Side-chain changes in an antibody Fv modelled against colicin

Target, colicin from Pseudomonadota: MANLPDWLVACFRIALLGEIYCNVWAIAVGFDDRNKVLIRYYLDREPTDFDLESIEIVAVNFDALRGGQEVKEVAVQCVYSAVRMNELDPLSGFIFARREYGMNVIRLPNSNVTSE

Starting Fv, with VH and VL each numbered sequentially: VH: DVQLQESGPSLVKPSQTLSLTCSVTGDSIISGHWSWIRKFPGNRLEYMGYVHKNGSIVYNPSLKSRISITRDTSKNQYYLDLNSVTTEDTATYYCANLLFKYWGQGTLVTVSA VL: DIVLTQSPATLSVTPGNSVSLSCRASQSVELFLHWYQQKSHESPRLLIKYASNPASGIPSRFRGRGRGTRFRLSINSVETEDFGMYFCQQRSGSPYTFGGGTKLEIK

Computed backbone of the complex, before any changes:
Amino acid sequence: MANLPDWLVACFRIALLGEIYCNVWAIAVGFDDRNKVLIRYYLDREPTDFDLESIEIVAVNFDALRGGQEVKEVAVQCVYSAVRMNELDPLSGFIFARREYGMNVIRLPNSNVTSE
Amino acid sequence: DVQLQESGPSLVKPSQTLSLTCSVTGDSIISGHWSWIRKFPGNRLEYMGYVHKNGSIVYNPSLKSRISITRDTSKNQYYLDLNSVTTEDTATYYCANLLFKYWGQGTLVTVSA
Amino acid sequence: DIVLTQSPATLSVTPGNSVSLSCRASQSVELFLHWYQQKSHESPRLLIKYASNPASGIPSRFRGRGRGTRFRLSINSVETEDFGMYFCQQRSGSPYTFGGGTKLEIK
Repeated sequence: MANLPDWLVACFRIALLGEIYCNVWAIAVGFDDRNKVLIRYYLDREPTDFDLESIEIVAVNFDALRGGQEVKEVAVQCVYSAVRMNELDPLSGFIFARREYGMNVIRLPNSNVTSE
Repeated sequence: DVQLQESGPSLVKPSQTLSLTCSVTGDSIISGHWSWIRKFPGNRLEYMGYVHKNGSIVYNPSLKSRISITRDTSKNQYYLDLNSVTTEDTATYYCANLLFKYWGQGTLVTVSA
Repeated sequence: DIVLTQSPATLSVTPGNSVSLSCRASQSVELFLHWYQQKSHESPRLLIKYASNPASGIPSRFRGRGRGTRFRLSINSVETEDFGMYFCQQRSGSPYTFGGGTKLEIK
């Protein structure tokens, strides 16, 4: 069960505006009893400099938005994962997840869709 | 290209406020995040804080009771105020962008009676 | 705060020889570890970003390695312009912190 407080979820909603891109499969946030925040990107590729810089910017946005809320540390982590959503560690809760397609009745258009 | 330049007094008395200006050229200050760093005698570097492009300010907790960072978007400048200085605040002060790719030249500020 | 410990504090080398500098983190910083060079009377210059990726314009003799808590900066065939201070920096967790530096000097 997710344990993210409402104020933290609200901060991340704003911190992520304009920052999510096609290689981000999911974003999990940890928030522990020591008031440490961990932002984890689950990526569809091994992390590149772009991915590492991108998560740093989200952490900066969050740190700037939290105001007087007690947070001792904000840490970041990028992880390549090829598994389905239900196998990912949600930490204290997901704040973003891409839709998984698995129904044969629904098919992507005939196009070369790339993760990027 | 982006250039940063620190300016301000080189000598400050104990208990006074250290005030510095960073002038940014080659980019708009509202398009980036801008930080202050200092280097103490003995080569220890300390990250002090930054102003976010949205105007919000984030400080290193070790300085939070004494530090103020502000900006003036019309002058394309941002500022550092450090209150109640002691001789332990003697350092070279740098402005830099958030990811530390662009640095100013640095300005030595000596705190001395 | 994440503490970065650089060793050795001073490294004496004859130009043309190769050296390796160490940075250890008090907890994992994953790939969020950067290297800077600072020569006398200059501002820091970014050398290596994200542990192993050279910054623009950095000579190929500079190489970074590591992940997690253990990182190294190698300089193959040191040139006279390489003497100065070298700092590692982590941006894995706030506040961002720097190592104490390694001084590279002529032997």

All structures and effects on binding described here are computational predictions, not experimental observations.

1. The first variant changes VL Phe32 to Glu in the starting design, which serves as the template. The Phe ring lies against target Leu52, Ile55, Glu56 and Val76. The change is predicted to impair binding severely and is dropped. No reliable binding mode emerges, probably because a carboxylate is poorly suited to a largely nonpolar site beside the acidic target Glu56.

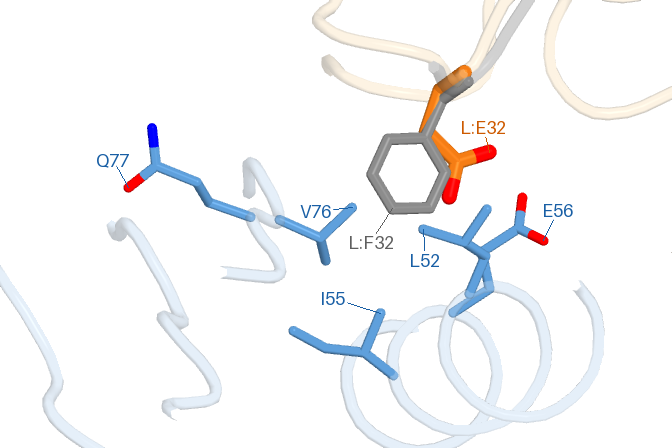
VL Phe32 to Glu is overlaid on the template pose near target Leu52, Ile55, Glu56 and Val76, with the old side chain gray, the new one orange and target residues blue. In every panel, a dashed line is a polar contact in that particular model; the description keeps to bonds found in a majority of the models.

2. VL Leu31 to Met is combined with VL Ser94 to Asn. Leu31 touches target Leu52, while Ser94 hydrogen-bonds to the backbone of target Val74 through both its main chain and its hydroxyl. Predicted affinity decreases, and the template stands. Met31 keeps the Leu52 contact, but Asn94 loses the hydrogen bonds, and VH Val58 leaves target Ala64. Lost strand pairing is the likelier cause, although the changes are not separated.

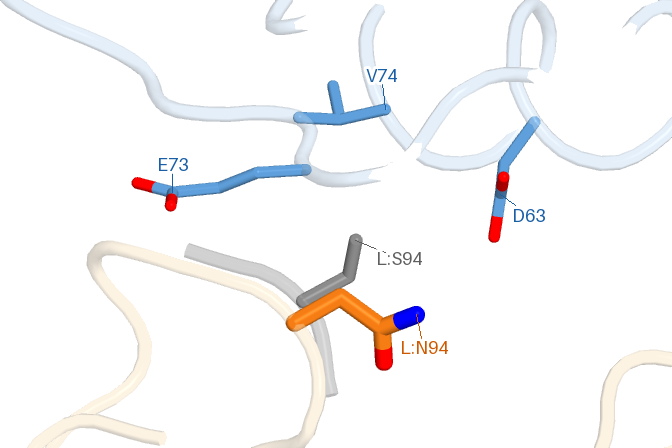
VL Ser94 to Asn is shown with target Asp63, Glu73 and Val74.

3. This variant carries VH His33 to Phe and VL Asn53 to Ser. His33 rests on target Val60, and Asn53 contacts and hydrogen-bonds to target Asp49. The pair is computed to be favorable and enters the template. Phe33 stays on Val60, and Ser53 keeps a hydrogen bond to Asp49 with less bulk. A nonpolar ring plausibly suits the valine better than imidazole does, but either change could contribute.

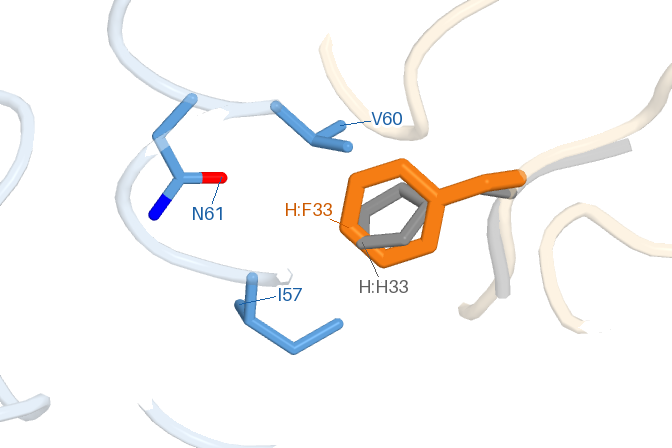
VH His33 to Phe is shown with target Ile57, Val60 and Asn61.

4. VL Arg91 to Gln accompanies VL Gly93 to Asp. Arg91 forms a salt bridge with target Glu56, whereas Gly93 only grazes target Val74 and Ala75. The variant is predicted to destabilize the complex greatly and is discarded. The Fv cannot be placed with confidence. Removing a positive charge while adding a negative one probably disfavors this acidic surface.

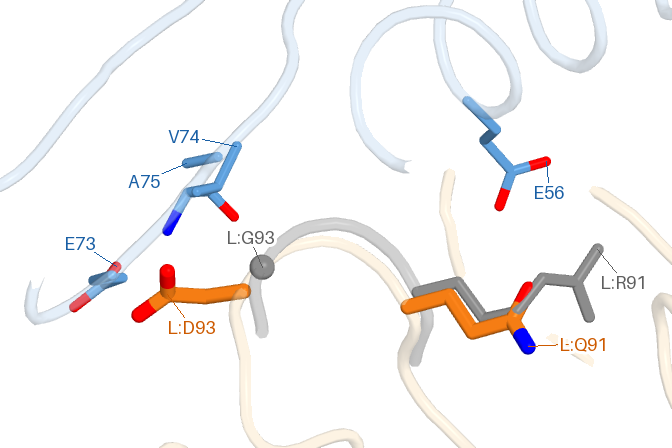
VL Arg91 to Gln and Gly93 to Asp are overlaid on the template pose near target Glu56, Glu73, Val74 and Ala75.

5. VL Glu30 to Arg replaces a side chain that touches and hydrogen-bonds to target Gln77. This is expected to reduce affinity sharply, so Glu30 stays. Arg30 reaches target Gln77 and Glu116 without a hydrogen bond or salt bridge to either, and the VL Ser94 hydroxyl loses its bond to target Val74. The longer side chain may disturb the fit along the target strand.

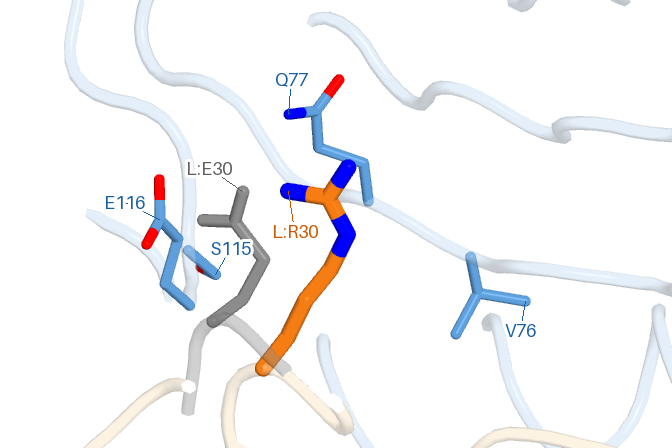
VL Glu30 to Arg is shown with target Val76, Gln77 and Glu116.

6. The changes are VH Ser56 to Leu and VL Tyr50 to Arg. Ser56 touches target Ala64, and Tyr50 lies across target Asp49, Leu52, Glu53 and Glu56, hydrogen-bonding to the last. The combination is computed to be highly unfavorable and is not kept. Leu56 shifts to target Leu65, and Arg50 forms salt bridges with Asp49 and Glu56. However, VL Leu31 leaves target Leu52, VL Phe32 leaves target Ile55, and VL Ser92 loses its backbone bond to target Val76. The new charge pairs apparently cannot offset this wider disruption.

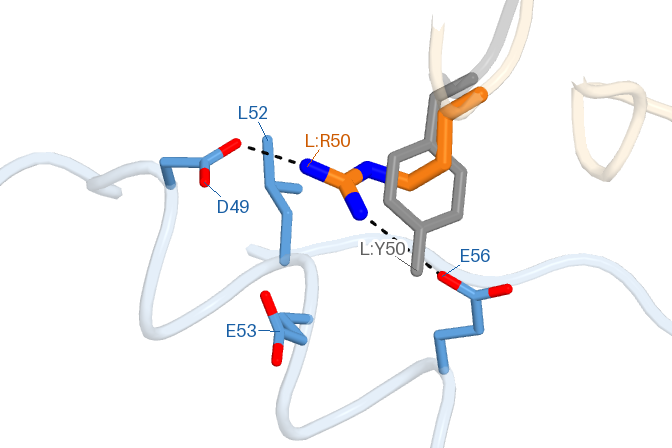
VL Tyr50 to Arg is shown near target Asp49, Leu52, Glu53 and Glu56, with the template overlaid on the variant's pose.

7. VL Gly93 to Thr adds a side chain where the binder only brushes target Val74 and Ala75. Predicted affinity increases, and the variant becomes the template. Thr93 now sits against target Glu73 and Ala75. The gain belongs to this change alone and probably reflects the added contact, perhaps helped by the preference of β-branched residues for an extended backbone.

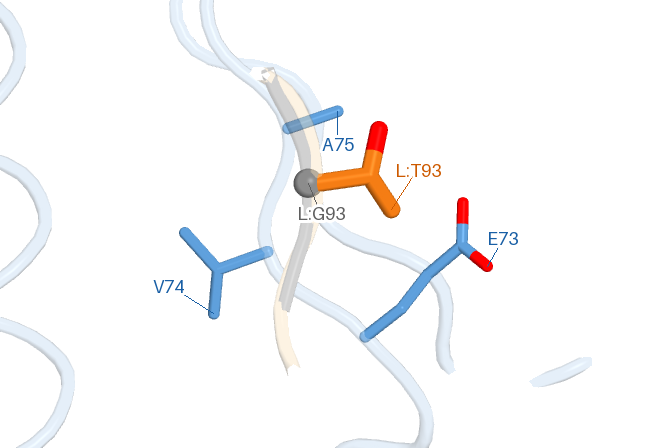
VL Gly93 to Thr is shown with target Glu73, Val74 and Ala75.

8. VL Phe32 to Tyr is paired with VL Ser92 to Tyr. Phe32 contacts target Leu52, Ile55, Glu56 and Val76, and Ser92 makes a main-chain hydrogen bond with Val76. Together they are predicted to impair binding strongly, and neither is retained. Tyr32 bonds to the Leu52 backbone but loses Ile55, while Tyr92 trades the Val76 bond for contact with target Ala75. VL Ser94 also loses its bonds to target Val74, though VL Thr93 gains one. The extra bulk seems to unsettle the strand pairing.

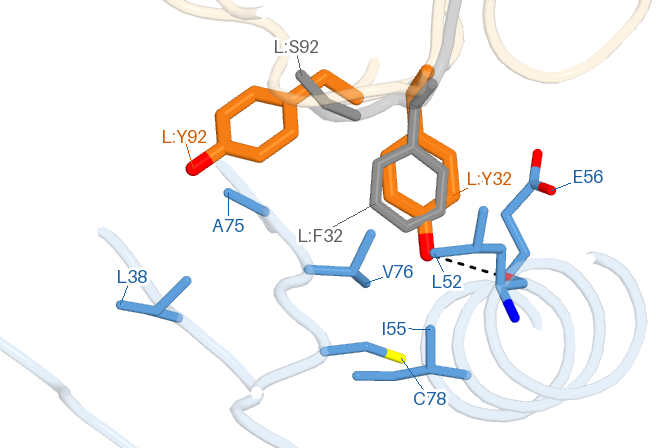
VL Phe32 to Tyr and Ser92 to Tyr are shown with target Leu52, Ile55, Glu56, Ala75 and Val76.

9. This variant combines VH Tyr50 to Phe with VL Ser94 to Thr. Tyr50 touches target Val60 and hydrogen-bonds to its backbone, and Ser94 bonds to the backbone of target Val74. The pair is expected to enhance affinity and joins the template. Phe50 gives up the hydrogen bond but stays on Val60, and Thr94 preserves the Val74 bonds. A less polar ring, a more strand-favoring residue or both may be responsible, since no new contact explains the gain.

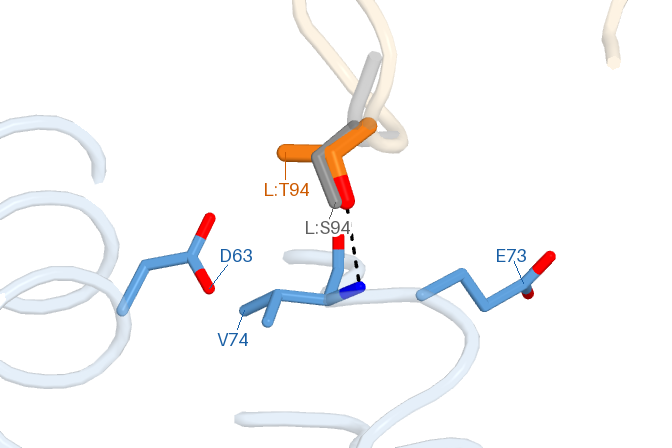
VL Ser94 to Thr is shown with target Asp63, Glu73 and Val74.

10. VH Ile57 to Thr comes with VH Leu98 to Phe. VH Ile57 has no persistent contact with the target, and Leu98 touches target Val60. Predicted affinity is essentially unchanged, and the template stands. Thr57 likewise makes no lasting contact, while Phe98 keeps Val60 and adds target Glu56. The site appears to accommodate a larger nonpolar residue without clear benefit.

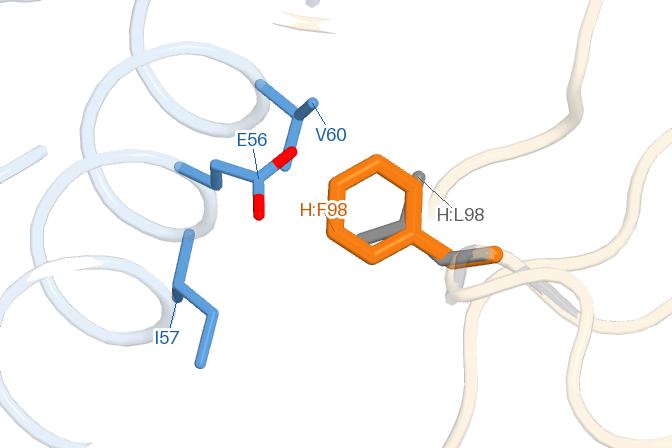
VH Leu98 to Phe is shown with target Glu56, Ile57 and Val60.

11. The changes are VH Val58 to Ala and VL Ser92 to Phe. Val58 lies against target Asp63 and Ala64, and Ser92 pairs with the backbone of target Val76. The variant is computed to be unfavorable and is set aside. Ala58 retains only Asp63, while Phe92 keeps the backbone bond and touches target Ala75. VH Phe50 gains target Ala64, and VL Thr93 exchanges its packing against target Glu73 for hydrogen bonds to Glu73 and Val74. Reduced contact at VH 58 or crowding at VL 92 may outweigh these additions.

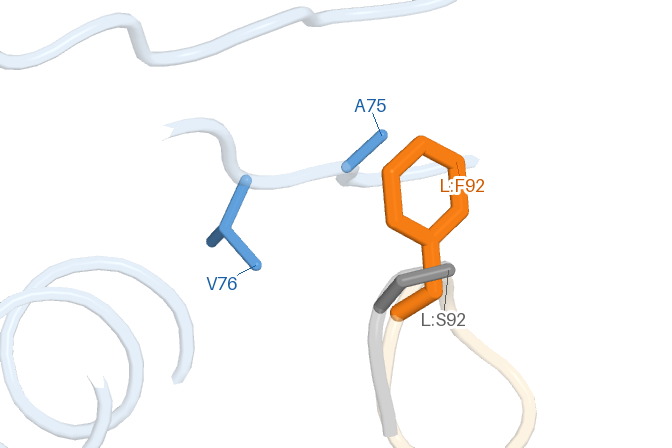
VL Ser92 to Phe is shown with target Ala75 and Val76.

12. VL Ser92 to Asp alters only the residue whose main chain pairs with target Val76. It is predicted to destabilize the complex severely and is rejected. No dependable pose results. Although the original bond uses the backbone, the side chain evidently matters, perhaps because a carboxylate is costly to bury against an acidic target.

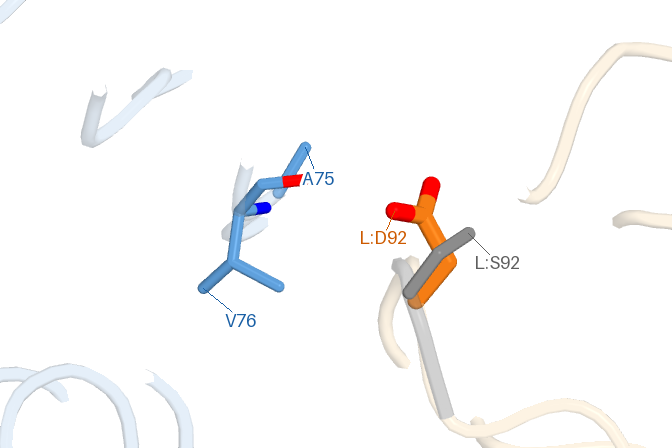
VL Ser92 to Asp is overlaid on the template pose near target Ala75 and Val76.

13. VH His52 to Val is combined with VL Ser92 to Phe. His52 contacts target Val60, Asn61 and Ala64 and hydrogen-bonds to Asn61, while Ser92 pairs with target Val76. Predicted affinity decreases steeply, leaving the template in place. Val52 reaches only Ala64, and VH Phe50 leaves Val60, though VH Phe33 gains Asn61. Phe92 keeps its backbone bond and touches target Ala75 and Val76. The loss exceeds that of variant 11, which also carries Phe92, suggesting that His52 matters.

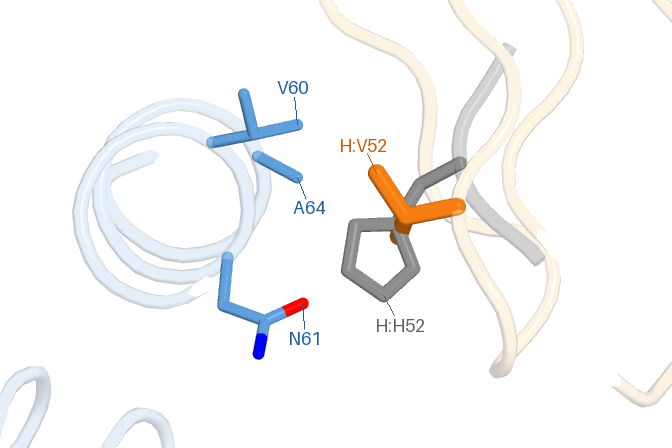
VH His52 to Val is shown with target Val60, Asn61 and Ala64.

14. VL Leu31 to Glu and VL Phe32 to Leu replace neighbors that share target Leu52, with Phe32 also touching target Ile55, Glu56 and Val76. The pair is expected to reduce affinity greatly and is dropped. Glu31 scarcely reaches Leu52, and Leu32 keeps all the ring's partners except Ile55. Thinner coverage of the nonpolar patch and added negative charge are both plausible causes.

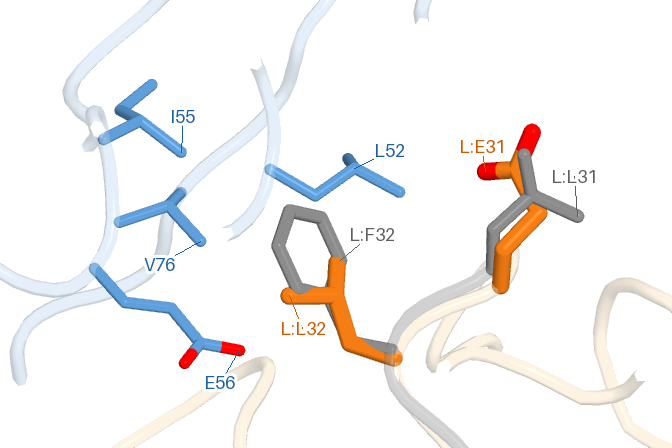
VL Leu31 to Glu and Phe32 to Leu are shown with target Leu52, Ile55, Glu56 and Val76.

15. This variant carries VH Ser56 to Asn and VL Leu31 to Pro, at positions touching target Ala64 and Leu52, respectively. It is computed to be about neutral and is not adopted. Both contacts persist, and Asn56 adds a hydrogen bond to the Ala64 backbone, while VL Glu30 no longer rests against target Gln77. Small gains and losses may cancel.

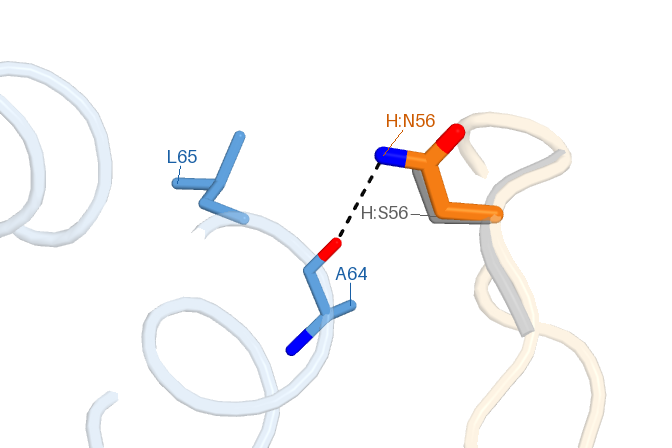
VH Ser56 to Asn is shown with target Ala64 and Leu65.

16. VL Phe32 to Leu is paired with VL Ser92 to Val. Phe32 covers target Leu52, Ile55, Glu56 and Val76, and Ser92 bonds to the Val76 backbone. The changes are predicted to impair binding severely and are not kept. Val92 retains the bond and lies against Val76, but Leu32 again misses Ile55, and VL Glu30 loses its packing against target Gln77. Together with variant 14, this suggests that Leu cannot replace the ring, although it is never tested alone.

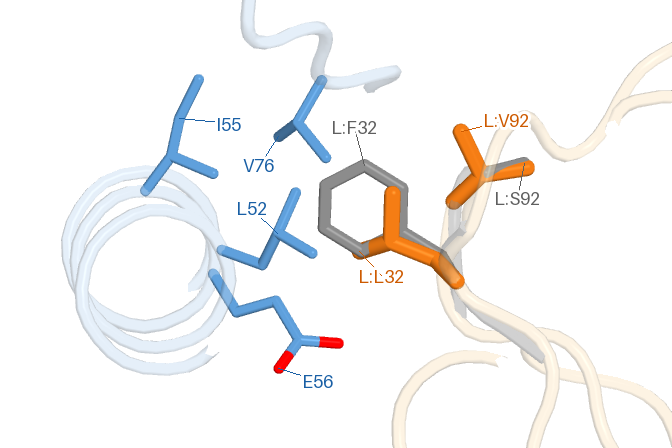
VL Phe32 to Leu and Ser92 to Val are shown with target Leu52, Ile55, Glu56 and Val76.

17. VH Asn54 to Val accompanies VH Leu99 to Arg. Asn54 makes marginal contact with target Leu65, and Leu99 rests on target Glu53. Predicted affinity stays about the same, so the template is retained. Val54 has no stable contact. Arg99 keeps Glu53, hydrogen-bonds to its backbone and forms a salt bridge with target Glu56, against which VL Arg91 no longer packs. The two arginines may compete for one carboxylate.

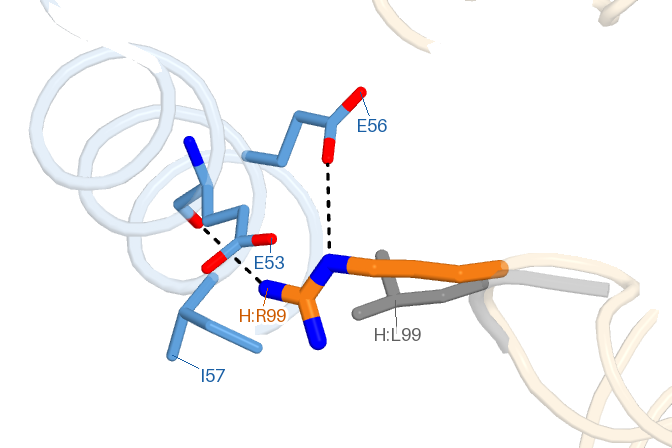
VH Leu99 to Arg is shown with target Glu53, Glu56 and Ile57.

The best design overall is variant 9: VH: DVQLQESGPSLVKPSQTLSLTCSVTGDSIISGFWSWIRKFPGNRLEYMGFVHKNGSIVYNPSLKSRISITRDTSKNQYYLDLNSVTTEDTATYYCANLLFKYWGQGTLVTVSA VL: DIVLTQSPATLSVTPGNSVSLSCRASQSVELFLHWYQQKSHESPRLLIKYASSPASGIPSRFRGRGRGTRFRLSINSVETEDFGMYFCQQRSTTPYTFGGGTKLEIK

It carries VH His33 to Phe and Tyr50 to Phe, together with VL Asn53 to Ser, Gly93 to Thr and Ser94 to Thr. Its interface is modelled with confidence, and its predicted binding is much improved over the starting design.

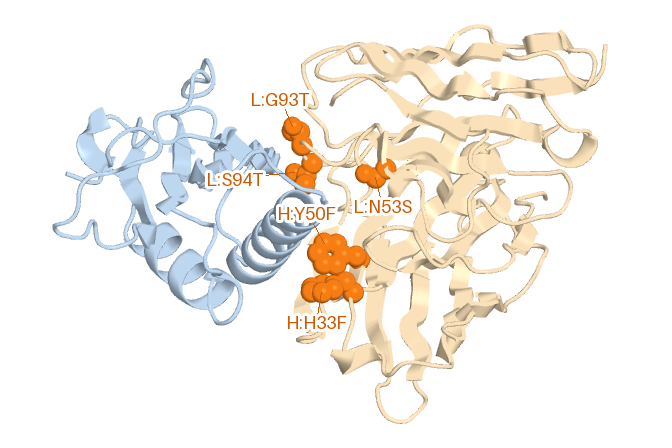
The final complex is shown with the target pale blue, the binder pale orange and the side chains that differ from the start as orange spheres.

The predictions favor a binder that covers the target's nonpolar helical patches and pairs with the adjacent strand. On the helix, they favor Phe at VL 32, reaching target Leu52 and Ile55, with VL Tyr50 and Arg91 engaging target Glu56 and a small hydrogen-bonding residue at VL 53 facing target Asp49. Around target Val60, the preferred set is Phe at VH 33 and 50, His at VH 52 to bond with target Asn61, and nonpolar residues at VH 58 and 98. Most of these preferences rest on paired changes.

Along the strand, the predictions favor Ser at VL 92 and Thr at VL 93 and 94, which preserve the backbone bonds to target Val74 and Val76, with Glu at VL 30 beside target Gln77. They disfavor acidic residues at VL 32 and 92, and possibly at VL 31 and 93, as well as larger side chains at VL 92. Adding Arg is no shortcut despite the target's acidity: no variant that does so improves predicted binding, even when new salt bridges form.